A proline caps the first turn of a helix, just past a short loop at the start of our target, a bacterial DUF2384 domain-containing protein. How does an antibody Fv fit around it?

Target sequence: MDFNPHIMRDIFDKAAALHNGDKDKASEWMTSPNADFNGYAPLNICKPYEGAVKVDQYLTHKLAQKNNR

Starting design: VH: QVQLVQSGAEVKKPGASVKVSCKASGYTSTFSLVSWVRQAPGQGIEWMGWIIVIFDLTNYAQKVQGRVTMTTDRSTSTAYMDLRSLRSDDTAVYYCARDESDSLDYSGSFSAMAVWGQGTTVTVSS VL: DVVMTQSPLSLPVTLGQPASISCRSSQSLLHYTGNNYLNWFQQRPGQSPRRLIYKASNRDSGVPDRFSGSGSGTDFTLKISRVEAEDVGFYYCMQDLYNPFTFGGGTKVEIK

The binder's heavy (HC) and light (LC) chains are each numbered sequentially. Every structure and outcome here is a model's prediction, untested by experiment. Each mutant is built on and compared with the current lead, initially the starting design, and its edits are dropped unless it takes over.

## LC Tyr32 and Phe101

LC Tyr32 lies against target Tyr49 and Val53 and hydrogen-bonds to Asp56, while LC Phe101 meets target Pro5. Is predicted binding better after Tyr32→Asn with Phe101→Met?

No, it's worse. Asn32 finds no lasting contact, and Met101 only grazes the proline. Either lost ring could be responsible.

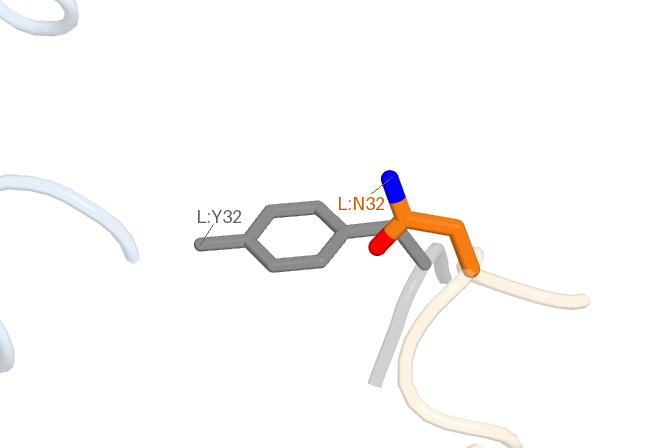
LC Tyr32→Asn, with the old binder overlaid on the new pose and no target residue near enough to draw; close-ups show old side chains gray, new ones orange and target residues blue. In every panel, a dashed line is a polar contact in that particular model; the text follows the consensus of the predictions, so the two can differ.

## HC Leu57

Is HC Leu57→Ile, where the leucine touches target Phe3, predicted to strengthen or weaken binding?

Strengthen it, and this mutant becomes the current lead. Ile57 keeps Phe3 and also reaches target Leu43, although HC Trp50 loses Phe3. Branching nearer the backbone probably suits this greasy patch.

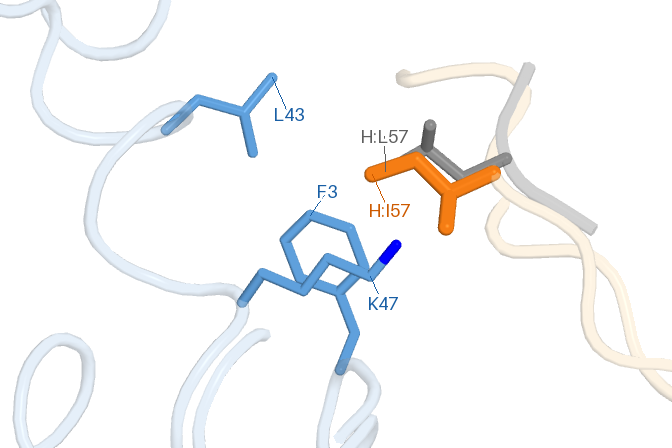
HC Leu57→Ile beside target Phe3, Leu43 and Lys47.

## HC Ser29 and LC Asp96

HC Ser29 has no stable target contact, and LC Asp96 nestles against and hydrogen-bonds to target His6. Would Ser29→Asp with Asp96→Glu hurt binding?

No, it should help, and both edits join Ile57 in the current lead. Asp29 forms salt bridges with target Arg9 and Lys23, Glu96 preserves the His6 contacts, and HC Trp50 regains target Phe3. The charge pairing is a plausible cause, but neither edit is tested alone.

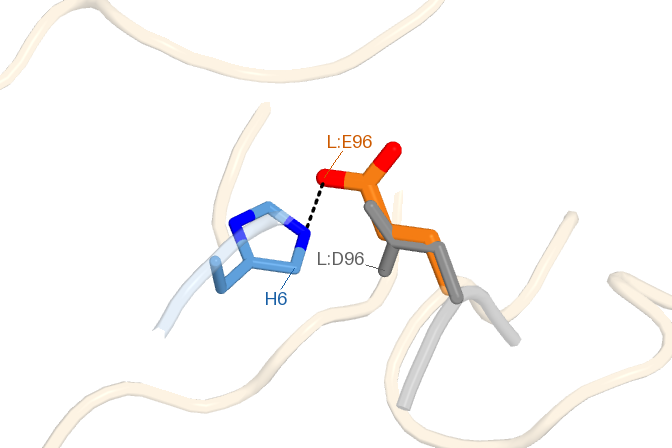
LC Asp96→Glu beside target His6.

## HC Phe31

HC Phe31 rests against target Met8, Arg9 and Phe12. Is predicted binding better after Phe31→Gln?

No, it's much worse. Gln31 gains a hydrogen bond to target Lys23 but loses Met8, and HC Asp29's salt bridges disappear. A polar amide seems a poor substitute for a ring on this largely nonpolar surface.

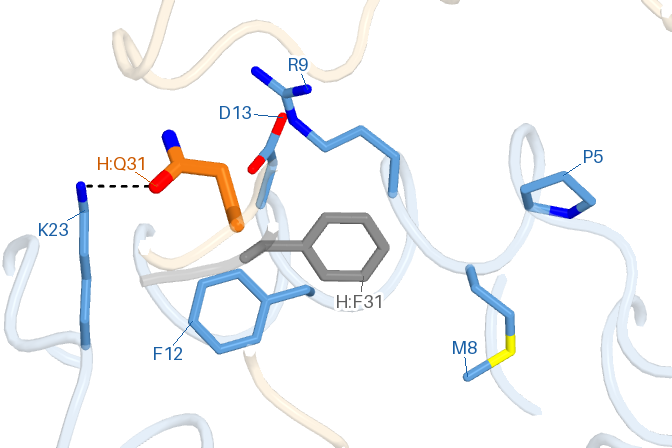
HC Phe31→Gln among target Met8, Arg9, Phe12 and Lys23.

## LC Tyr37

LC Tyr37 leans on target His6. Does Tyr37→Leu strengthen or weaken predicted binding?

Neither; it stays about the same, so the current lead stands. Leu37 still touches His6, suggesting that this contact needs no aromatic ring.

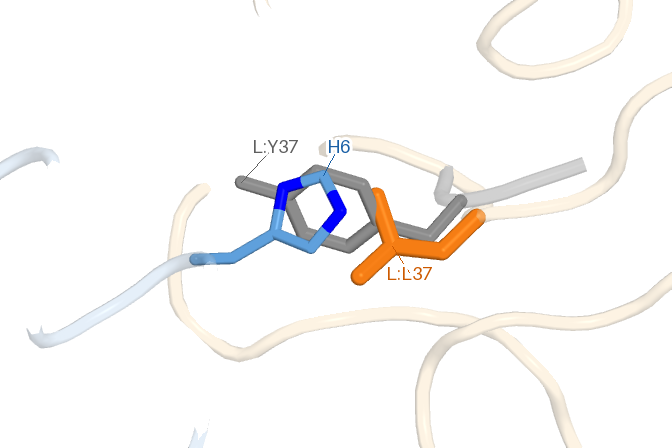
LC Tyr37→Leu beside target His6.

## HC Ala112 and LC His31

HC Ala112 makes no regular target contact, while LC His31 touches target Ile7. Would Ala112→Leu with His31→Tyr hurt?

Yes, it's predicted to hurt. Leu112 merely brushes target Pro5 and His6, Tyr31 skims Ile7 and its surroundings, and HC Ile52 loses Pro5. Either larger side chain may disturb the fit.

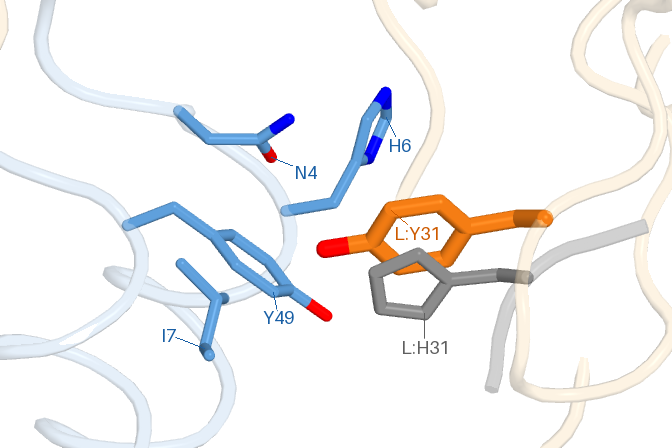
LC His31→Tyr near target Asn4, His6, Ile7 and Tyr49.

## HC Ile52

In the current lead, HC Ile52 contacts target Pro5 and Met8. Is binding expected to improve after Ile52→Met?

No, it's expected to worsen. Met52 keeps the same partners, so its own contacts don't explain the drop. Farther away, LC Glu96 loses a hydrogen bond to target His6.

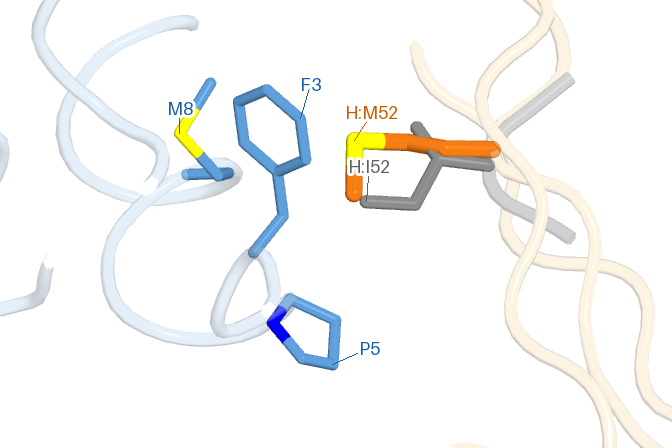
HC Ile52→Met beside target Phe3, Pro5 and Met8.

## HC Phe31 again

Return to the ring against target Met8, Arg9 and Phe12. Is HC Phe31→Asp predicted to strengthen or weaken binding?

Weaken it greatly. Asp31 keeps Phe12 and pairs with target Lys23, but gives up Met8 and Arg9 and sits near the like-charged Asp13. As with glutamine, a polar bond apparently cannot repay the lost packing, and repulsion may add to the cost.

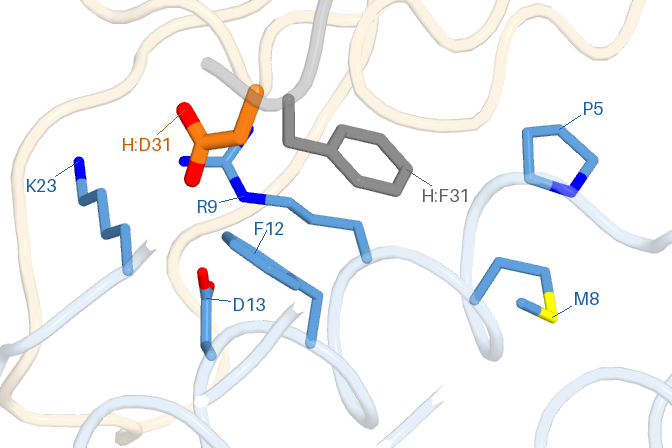
HC Phe31→Asp among target Arg9, Phe12, Asp13 and Lys23.

## HC Tyr27

HC Tyr27 only just reaches target Lys23. Would Tyr27→Leu hurt?

Yes, it's predicted to hurt badly. Leu27 has no persistent target contact, HC Asp29 loses its salt bridges, and HC Ile52 loses target Met8. The tyrosine may hold its loop in shape, helping its neighbours reach the target.

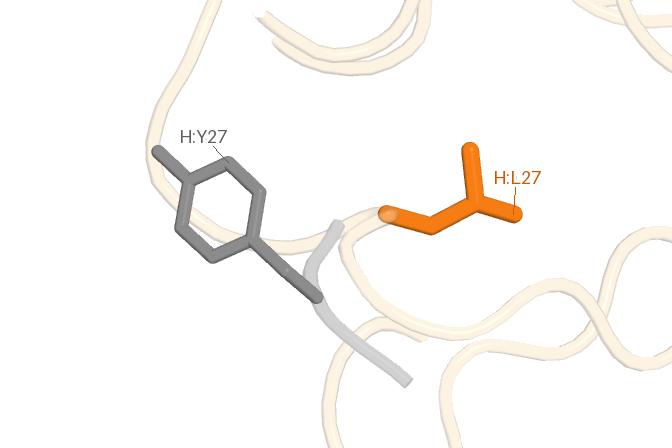
HC Tyr27→Leu, with the old binder overlaid on the new pose and no target residue close enough to draw.

## HC Leu33

HC Leu33 presses against target Pro5. Is modelled binding better after Leu33→Val?

No, it's worse. Val33 hardly reaches the proline, probably because it is a carbon shorter.

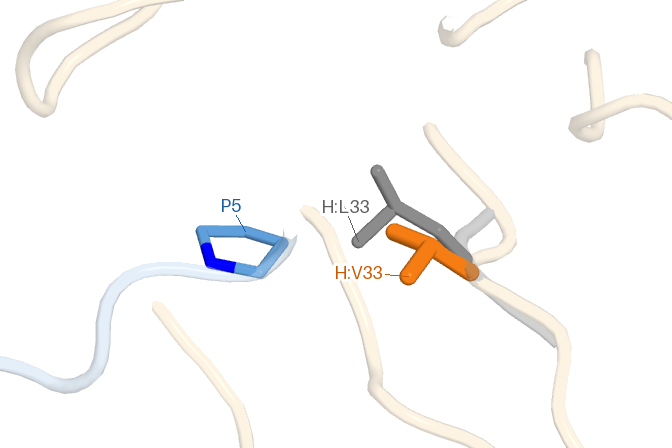
HC Leu33→Val beside target Pro5.

## HC Thr30 and LC Leu97

HC Thr30 now touches target Phe12, and LC Leu97 makes a backbone hydrogen bond to target Asn4. Do Thr30→Ala and Leu97→Met together strengthen or weaken binding?

They are predicted to weaken it. Ala30 contacts target Lys23 instead of Phe12, and Met97 loses the hydrogen bond, barely meeting Asn4. Either change could account for the decline.

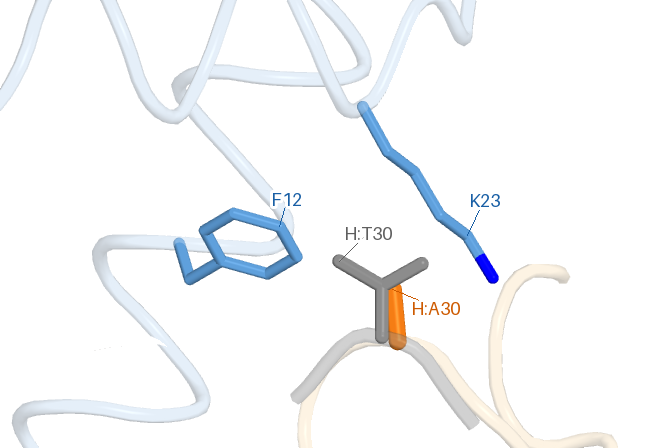
HC Thr30→Ala near target Phe12 and Lys23.

## An indole at HC 31

Would HC Phe31→Trp, enlarging the ring against target Met8, Arg9 and Phe12, hurt?

Yes, it's predicted to hurt, though less than the polar replacements. Trp31 keeps those partners, but HC Asp29 loses target Arg9 and HC Ile52 loses Met8. The site seems to want a nonpolar ring small enough to leave its neighbours undisturbed.

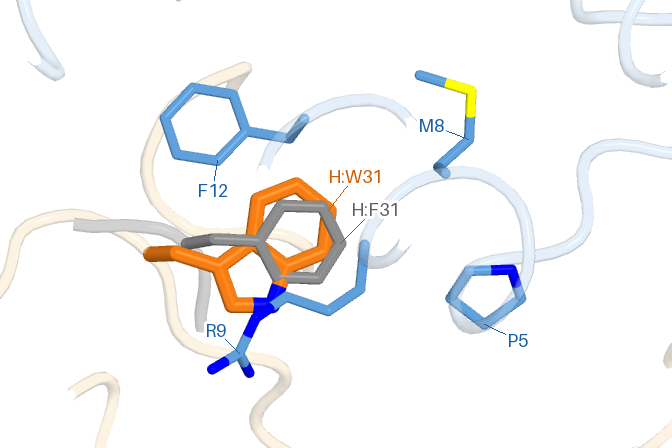
HC Phe31→Trp among target Pro5, Met8, Arg9 and Phe12.

## LC Asn99

LC Asn99 hydrogen-bonds to the backbone of target Phe3. Is predicted binding better after Asn99→Thr?

No, it's worse. Thr99 keeps only a glancing contact. A loop's backbone can offer free hydrogen-bonding groups, but threonine probably lacks the reach to use them here.

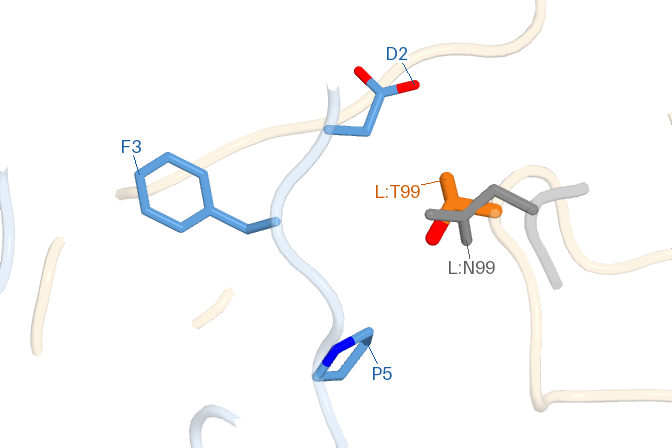
LC Asn99→Thr near target Asp2, Phe3 and Pro5.

## HC Phe55

HC Phe55 spans target Met30, Thr31 and Leu43. Is Phe55→Leu predicted to strengthen or weaken binding?

Weaken it. Leu55 keeps Met30 and picks up target Phe12, but lets go of Thr31 and Leu43. The HC Asp29 bridge to target Arg9 and the LC Tyr32 bond to target Asp56 also vanish. The broader ring likely seats the binder better.

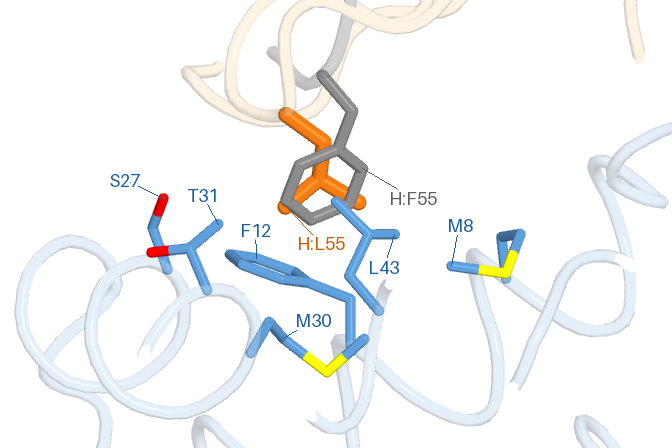
HC Phe55→Leu among target Phe12, Met30, Thr31 and Leu43.

## HC Asp102 and Ala112

HC Asp102 forms a salt bridge with target Lys23, while HC Ala112 has no firm target contact. Would Asp102→Phe with Ala112→Leu hurt?

Yes, severely, the prediction says. Neither new residue engages the target consistently, and HC Ile52 loses target Pro5. The missing salt bridge is a natural suspect, but Leu112 may share the blame.

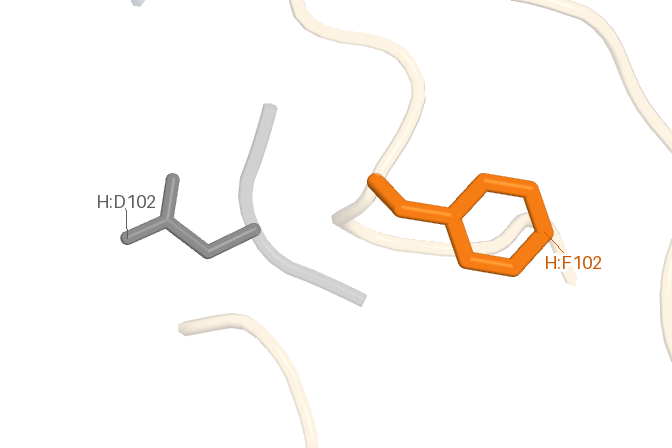
HC Asp102→Phe, with the old binder overlaid on the new pose and no target residue within drawing range.

## HC Ala112 and LC Phe101

LC Phe101 sits against target Pro5, and HC Ala112 stays mostly clear of the target. Is computed binding better after Ala112→Leu with Phe101→Tyr?

No, it's far worse. Tyr101 scarcely meets Pro5, and Leu112 gains no lasting contact. HC Ile52 loses target Pro5 and Met8, and HC Asn59 its hydrogen bond to target Asp2. Every mutant carrying Leu112 loses the Ile52 contact with Pro5, hinting at crowding, though that edit never appears alone.

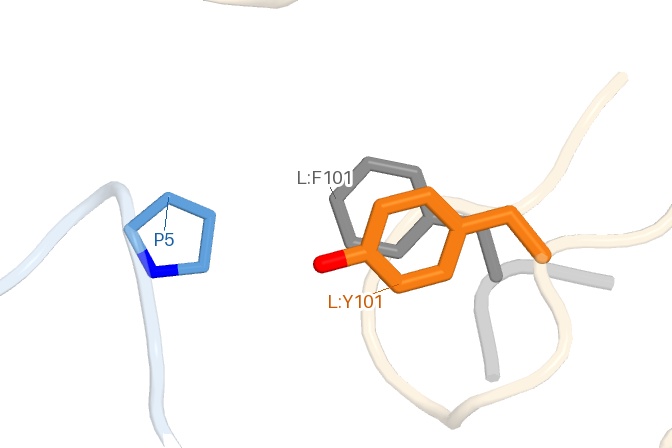
LC Phe101→Tyr beside target Pro5.

## What does this target want?

The best design overall carries HC Leu57→Ile, HC Ser29→Asp and LC Asp96→Glu, and is predicted to bind far better than the start.

Final design: VH: QVQLVQSGAEVKKPGASVKVSCKASGYTDTFSLVSWVRQAPGQGIEWMGWIIVIFDITNYAQKVQGRVTMTTDRSTSTAYMDLRSLRSDDTAVYYCARDESDSLDYSGSFSAMAVWGQGTTVTVSS VL: DVVMTQSPLSLPVTLGQPASISCRSSQSLLHYTGNNYLNWFQQRPGQSPRRLIYKASNRDSGVPDRFSGSGSGTDFTLKISRVEAEDVGFYYCMQELYNPFTFGGGTKVEIK

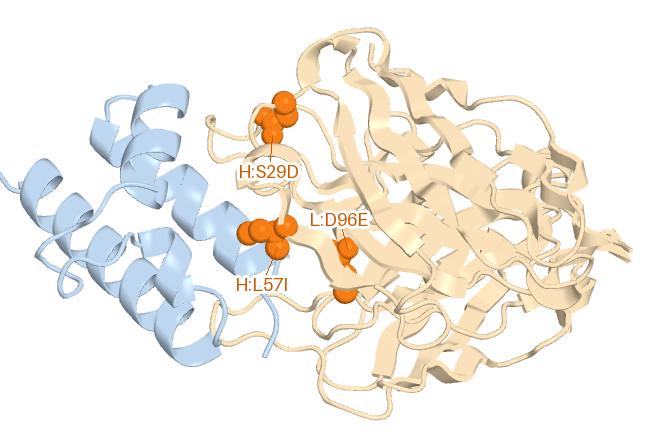
The final complex, with target pale blue, binder pale orange and side chains that differ from the start as orange spheres.

The predictions favor closely fitted nonpolar side chains. HC Leu33, Trp50 and Ile52 and LC Phe101 surround target Pro5. HC Phe31 covers target Met8, Arg9 and Phe12, while HC Phe55 and Ile57 share the surface running from target Phe3 to Leu43 and Met30.

They also favor acids facing target Arg9 and Lys23, supplied by HC Asp29, Asp99 and Asp102, with HC Tyr27 probably supporting the first. On the light chain, the preferred design offers hydrogen bonds from Asn99 to the target's Phe3 backbone, from Glu96 to target His6 and from Tyr32 to target Asp56. LC 37 accepts either tyrosine or leucine.

What should we avoid? The predictions argue against polar or oversized residues at HC 31, smaller ones at HC 27, 33 and 55, methionine at HC 52, threonine at LC 99 and, less certainly, added bulk at HC 112.